The target is a bacterial acyl carrier protein, a small acidic protein that ferries growing acyl chains during fatty acid synthesis. The binder is a nanobody, numbered here sequentially along its chain.

Target: MEIANQVRAFITENFYLDDSFELKDKSSLLDTGVVDSTGMLELIAHIEGAFDIEIDDDEMIPENLDSIASAADFVKKKLAEKS
Starting binder: QVQLQESGGGLVQAGGSLRLSCTTSGLEFSDYLLSWFRQAPGEEREFVGAIRGRSGTTDYADSVKGRFTISRDNAKNTFYLQMNSLKTEDTAVYYCAAGRGVLPFRVSAYDYWGQGTQVTVSS

A model of the two together, with the target as the first chain:
């Protein structure tokens, strides 16, 4: 299963999205309000558990986590570093 | 070089209002998460609230929600904390901060800090 699809599934299952809203892979999760600050903490915990990775404090930046695409790319990078 | 400086602290009676300012230099607001923290003697630094420079989206600690408001003036490189309905438990040194983290309530989200301004709320 692609990493981006798993991240999207978690977001759509756990956060409210208006029926008319289209969540694109590159949409900003924080700027659009899809994920609030508490939700971002939950997303980080989910990613760590689902992919068995550790996200360090200095990695908790928008470039790594503020979109489905960014989070998927970041997870791929972290998984490659484990092997 | 990035610098942050708080101003506007002082003594105020409970129920009163006070506005803090954080004047910044060397940063582009749209790139940063901007926040206020506070610290009472013997306690850890406590998150008060934050504003995302690009979107203007705000977040507040439950203890201040409805009483405190963060705003920004990008042209002046300044952001503010408006404190209303002040309580004695709001007494603390208030710090402004800027950083690139995604979790506004974590001190690790912030790379730059001011030196602090004292706010004292008397009964």

Everything below, structures and effects alike, is the output of a structure prediction model; nobody has measured binding.

In the starting model, the binder uses two loops, CDR2 and CDR3. From CDR2, R52 lies against the target's L30, S55 against D31, and D59 hydrogen-bonds to S37. CDR3 does the rest. V102 sits among L30, M40, M60, I61 and P62 and pairs backbone to backbone with M60, while L103 nestles against M40, L41 and I44. P104 rests on S37, and F105 on S37 and L41. R100 and R106 form salt bridges with E63 and D57, and S108 lies against D57. The site is thus a greasy patch with acidic residues around it. This design is the first incumbent.

The first step pairs R54→H in CDR2 with P104→V in CDR3. R54 only grazes the target's D31; P104 rests on S37. The double variant's binding to the target is predicted to underperform the incumbent. H54 grazes D31 just as R54 did, while V104 touches S37 more lightly than proline, so the thinner contact there may contribute. The incumbent stays.

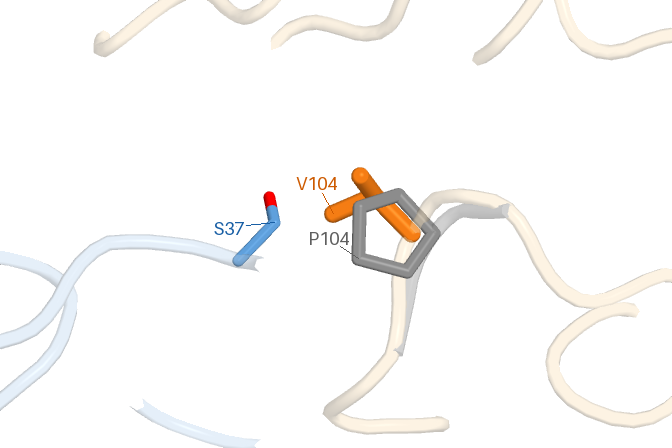
P104→V beside the target's S37, with the old side chain gray, the new one orange and the target residue blue. Each close-up shows one of several predicted models, with close polar atoms joined by dashes; the text goes by what most predictions agree on, which may be fewer bonds.

The next step combines L103→N and P104→I. L103 fills the space between M40, L41 and I44, and P104 covers S37. Should the binder carry both swaps, its affinity for the target is predicted to fall sharply. The model can't settle on how this variant sits, so there are no new contacts to read. A likely factor is N103, which puts a polar amide where the target offers greasy side chains. The incumbent is unchanged.

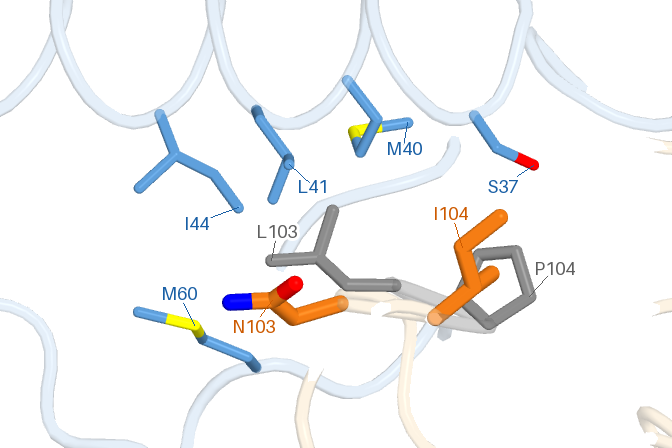
L103→N and P104→I, with the target's S37, M40, L41, I44 and M60.

Now R52→W in CDR2 joins R100→Y in CDR3. R52 lies along L30, and R100 forms the salt bridge with E63. In the model, the pair appears to impair binding to the target badly. W52 still covers L30, but Y100 merely brushes I61 and P62, and S55 loses D31. The variant gives up a charge pair and seems to get little in return, though the two swaps can't be separated. Neither is kept.

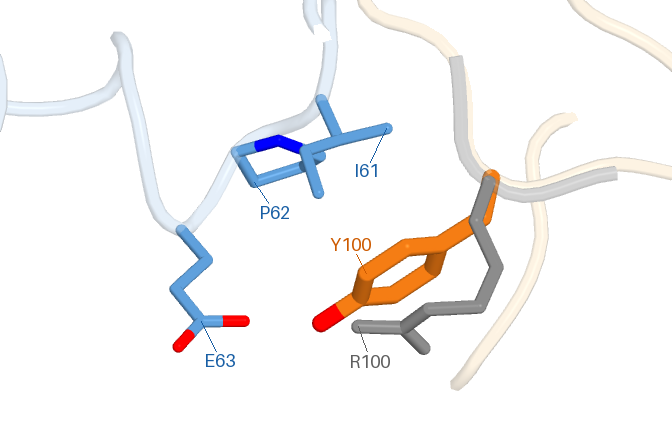
R100→Y, with the target's I61, P62 and E63.

This step tries G101→E and R106→G, both in CDR3. G101 just reaches M60; R106 holds D57 through a salt bridge. The double variant's binding is predicted to fall short of the incumbent's. E101 skims D57, D58, M60 and I61, and G106 has no side chain to hold D57. R52 gains a hydrogen bond to S37 and V102 reaches L65, but S108 loses D57. The likely trouble is charge: the pair adds an acid and removes a base beside acidic residues. The incumbent carries on.

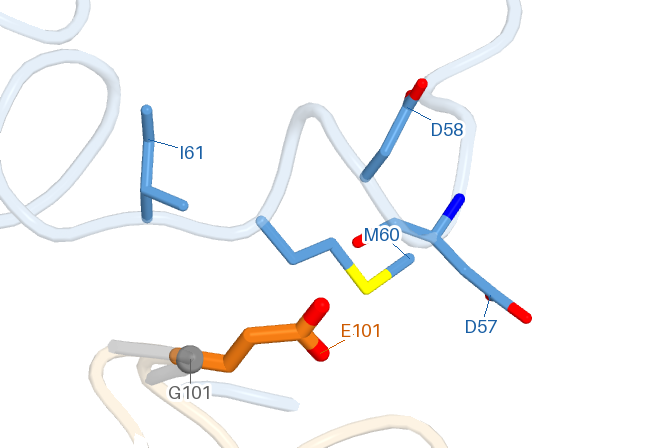
G101→E, with the target's D57, D58, M60 and I61.

Two isoleucines come next, R100→I and V102→I. R100 pairs with E63, while V102 is buried among L30, M40, M60, I61 and P62. Should the binder carry both, its affinity for the target is expected to hold about steady. I100 trades the salt bridge for contact with I61. I102 keeps all of valine's contacts, including the backbone pairing with M60, and extends to L65 and D66; R52 also gains a hydrogen bond to S37. The added greasy contact may offset the lost charge pair. With no clear gain, the incumbent remains.

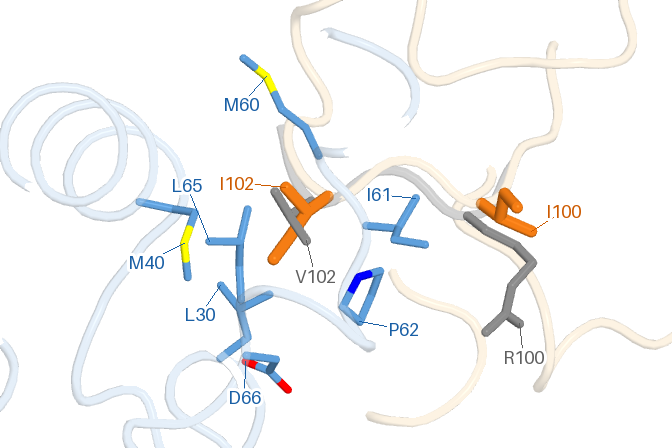
V102→I and R100→I, with the target's L30, M40, M60, I61, P62, L65 and D66.

G101→M and P104→R are swapped in together. G101 makes slight contact with M60, and P104 rests on S37. The pair appears, by prediction, to impair binding to the target severely. The variant has no dependable placement, and without contacts the model doesn't show why. Both swaps are dropped.

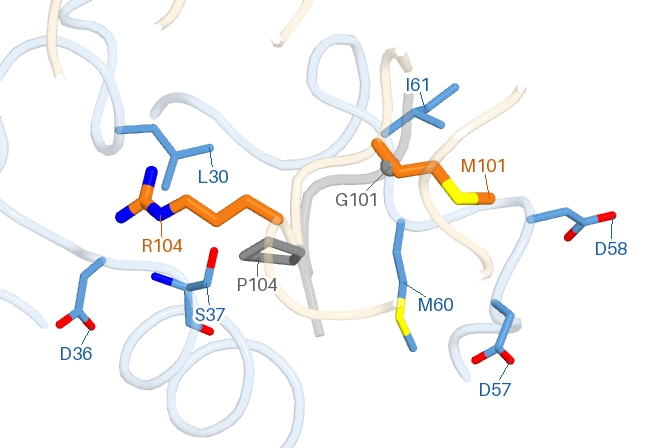
G101→M and P104→R, with the target's L30, D36, S37, D57, D58, M60 and I61.

F105→L and R106→G are the next pair. F105 covers S37 and L41; R106 is the salt-bridge partner of D57. The double variant's binding is predicted to underperform the incumbent by a wide margin. Again the pose is too uncertain to interpret. Glycine can't replace arginine's charge opposite D57, which probably contributes, but the share due to F105→L is unknown. The incumbent stands.

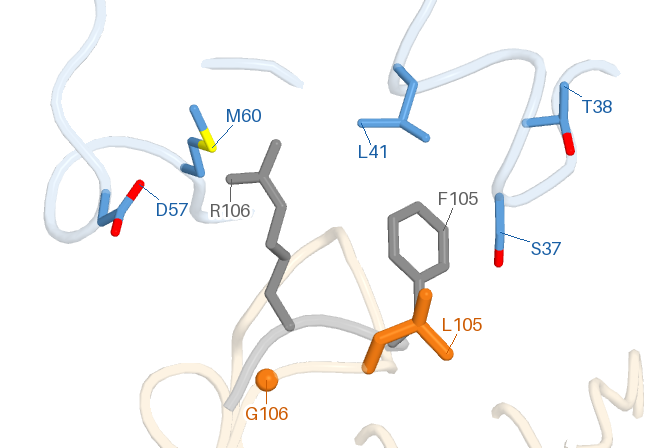
F105→L and R106→G, with the target's S37, T38, L41, D57 and M60.

Here S55→E in CDR2 is combined with G101→H in CDR3. S55 lies against D31, and G101 only just meets M60. Should the binder carry both swaps, its affinity for the target is predicted to rise. H101 hydrogen-bonds to D57 and to the backbone of D57 and M60, and lies against both residues. V102 now reaches L65, while S108 lets go of D57 and E55 touches D31 only lightly. The new contacts center on H101, a side chain that can hydrogen-bond where glycine has none, but no variant isolates it from S55→E. Both swaps carry forward in a new incumbent.

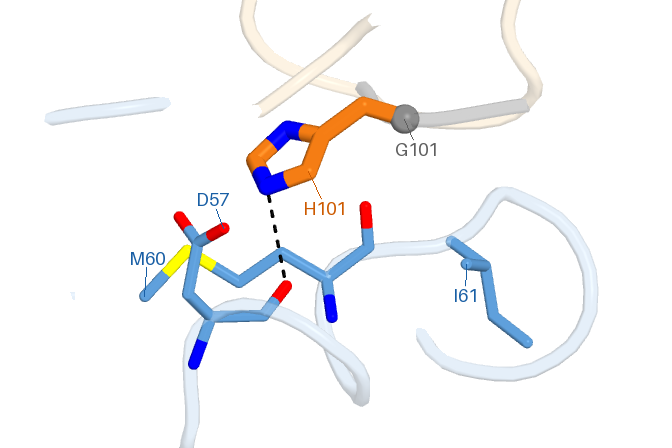
G101→H, with the target's D57, M60 and I61.

This step places two acids side by side, V102→D and L103→E. V102 sits among L30, M40, M60, I61, P62 and L65, and L103 among M40, L41 and I44. Together they appear to impair predicted binding to the target drastically. The model finds no reliable pose. Burying negative charge against greasy side chains is the probable cost. The incumbent keeps V102 and L103.

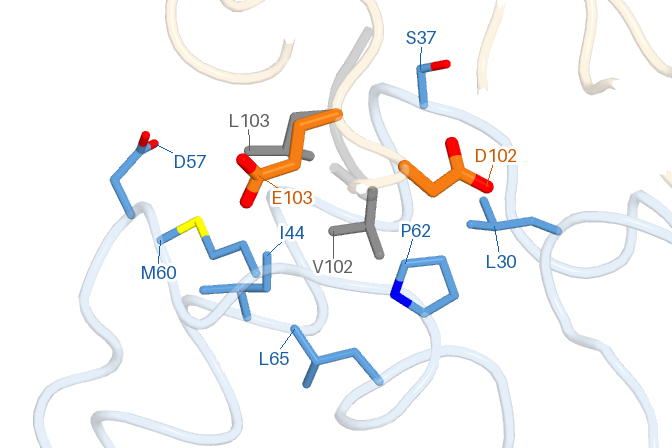
V102→D and L103→E, laid onto the earlier design's pose, with the target's L30, S37, I44, D57, M60, P62 and L65.

R54→E goes in with L103→S. R54 skims D31; L103 still fills the space by M40, L41 and I44. The double variant's binding is predicted to trail the incumbent's badly. E54 skims D31 too, but S103 reaches only L41. H101 loses its hydrogen bond to the M60 backbone, and V102 loses L65. Serine is probably too small and polar to replace leucine here. Neither swap is retained.

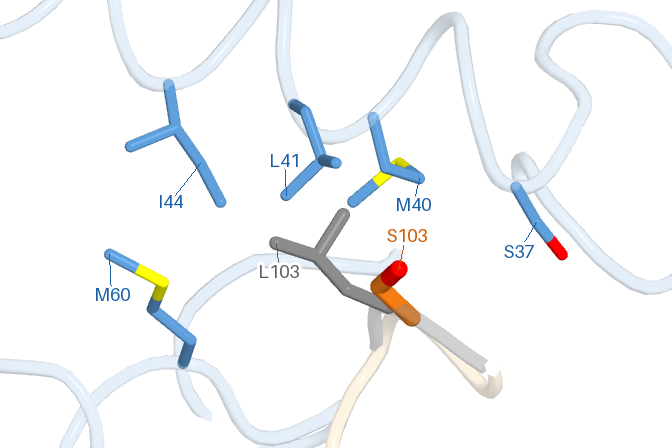
L103→S, with the target's S37, M40, L41, I44 and M60.

T57→R in CDR2 is paired with F105→M in CDR3. T57 makes faint contact with L30 and D31, and F105 rests on S37. Should the binder carry both, its affinity for the target is predicted to increase. R57 hydrogen-bonds to the backbone of D31 and T32 and lies along D31, T32 and G33, whereas M105 touches S37 only slightly. Arginine's length and positive charge suit this acidic edge, a plausible source of the gain, though F105→M isn't tested alone. Both swaps join the incumbent.

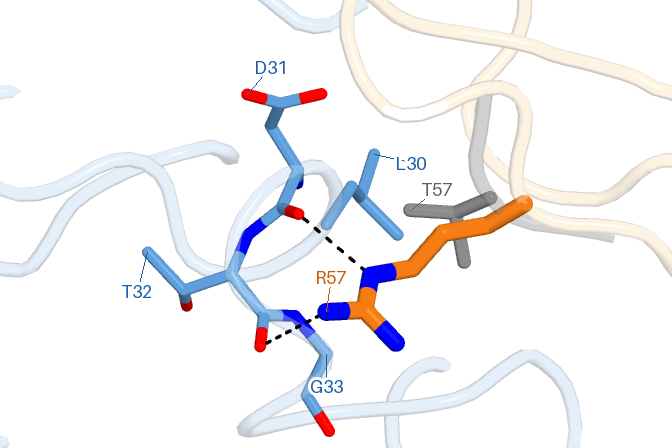
T57→R, with the target's L30, D31, T32 and G33.

R57→L is then tried with R106→A. R57 holds the D31–G33 stretch, and R106 salt-bridges D57. The pair appears to impair binding to the target in the model. L57 still lies against D31 but makes no hydrogen bonds, and A106 has no steady contact. Each swap removes a positive charge from beside an acid, which likely explains part of the loss. The incumbent keeps both arginines.

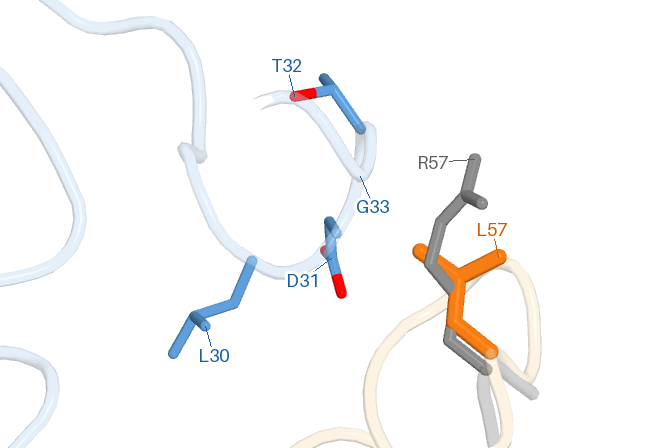
R57→L, with the target's L30, D31, T32 and G33.

R52→Y meets H101→D. In the incumbent R52 only grazes L30 and P62, while H101 hydrogen-bonds to D57, side chain and backbone, and lies against M60. The double variant's binding is predicted to lag far behind the incumbent's. Its placement is too doubtful to yield contacts. An aspartate at 101 would bring negative charge toward D57, a likely penalty. The incumbent is untouched.

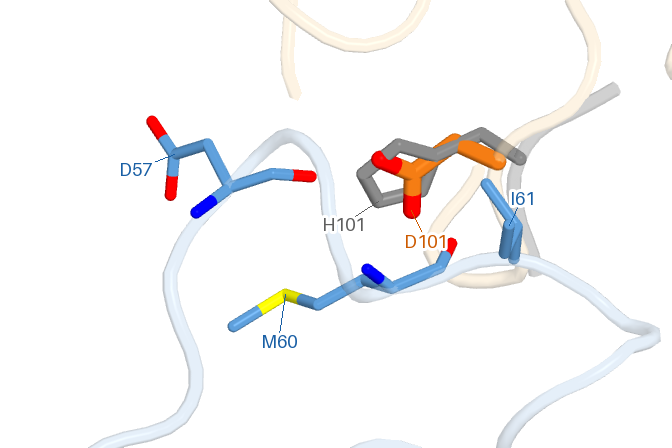
H101→D, with the target's D57, M60 and I61.

E55→D and H101→I follow. The backbone of E55 hydrogen-bonds to D31, even though its side chain brings like charge close; H101 holds D57 and M60. Should the binder carry both swaps, its affinity for the target is predicted to drop steeply. No trustworthy pose emerges. Isoleucine's side chain can't hydrogen-bond to D57 as histidine's does, which may matter most. The incumbent stays as it is.

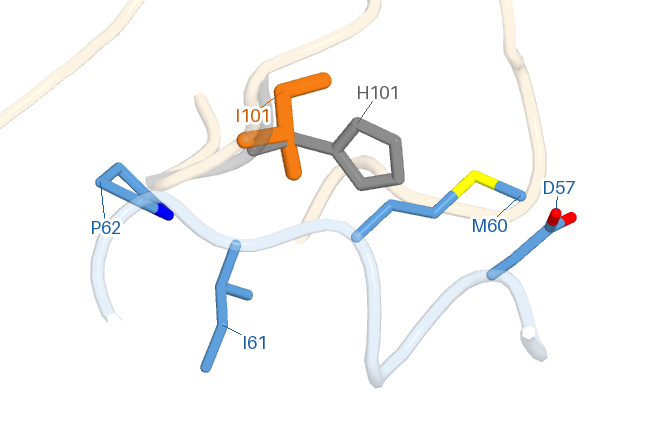
H101→I, with the target's D57, M60, I61 and P62.

H101→K is combined with S108→E. H101 is bonded to D57, and S108 now hydrogen-bonds to D57 as well. By prediction, the pair appears to impair binding to the target heavily. K101 lies against M60 alone, E108 sits near D57 with the same charge, and R54 loses a backbone hydrogen bond to D31. Lost hydrogen bonds and acid facing acid at D57 probably both count. The incumbent holds.

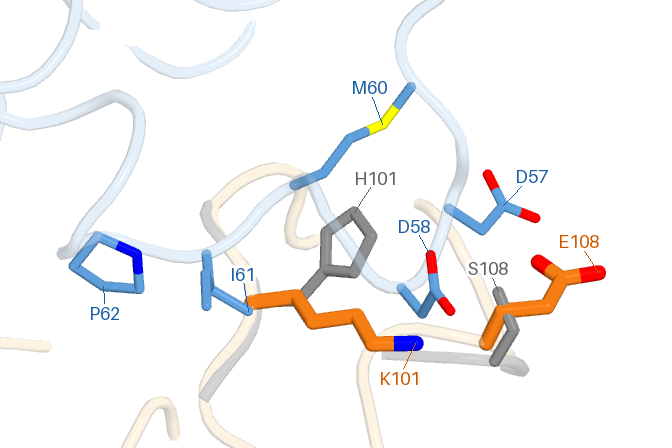
H101→K and S108→E, with the target's D57, D58, M60, I61 and P62.

D59→Q is paired with S108→I. D59 hydrogen-bonds to S37, and S108 to D57. The double variant's binding is predicted to be far weaker than the incumbent's. Q59 keeps the bond to S37, but I108 merely lies against D57, and R54 again loses its backbone bond to D31. Isoleucine's inability to hydrogen-bond may explain some of the drop; the contacts don't account for all of it. Neither swap is adopted.

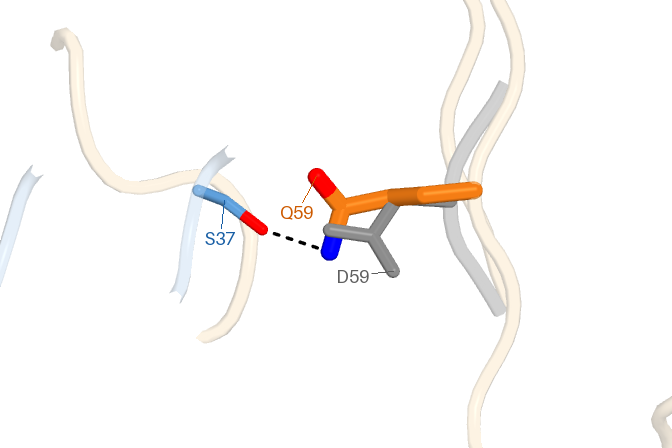
D59→Q, with the target's S37.

The best design overall is therefore the incumbent carrying S55→E, T57→R, G101→H and F105→M. It is predicted to bind far better than the starting design, through a confidently modelled interface.

Final binder: QVQLQESGGGLVQAGGSLRLSCTTSGLEFSDYLLSWFRQAPGEEREFVGAIRGREGRTDYADSVKGRFTISRDNAKNTFYLQMNSLKTEDTAVYYCAAGRHVLPMRVSAYDYWGQGTQVTVSS

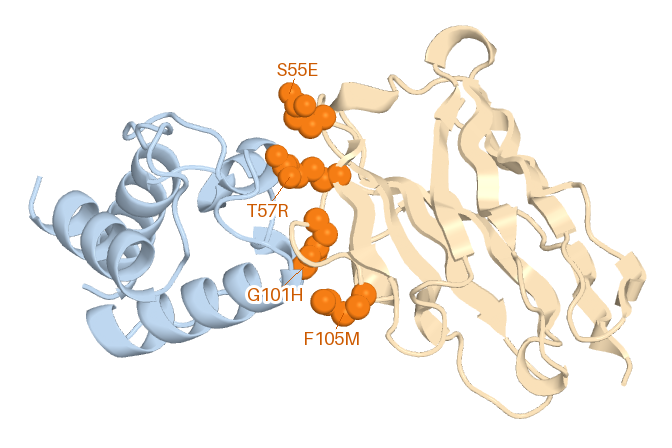
The whole final complex, target pale blue and binder pale orange, with the side chains that differ from the start as orange spheres.

What the predictions favor is a greasy center with hydrogen-bonding and positively charged residues around it. At 103, leucine suits M40, L41 and I44; every polar stand-in comes with a large predicted loss. At 102, valine or isoleucine fits the neighboring patch, and an acid is best avoided. Proline at 104 is worth keeping over S37, since all its replacements sit in weaker variants.

Around that center, arginine at 106 answers D57, and histidine at 101 adds hydrogen bonds there; acids, lysine and plain greasy side chains at 101 all accompany losses. A small polar serine at 108 seems preferable to glutamate or isoleucine. Arginine at 57 suits the backbone around D31, and D59 is the safer partner for S37. Position 100 looks more forgiving, as isoleucine can stand in for arginine alongside V102→I. Because every step changes two residues, these remain leanings rather than isolated effects, and the separate contributions of E55 and M105 stay open.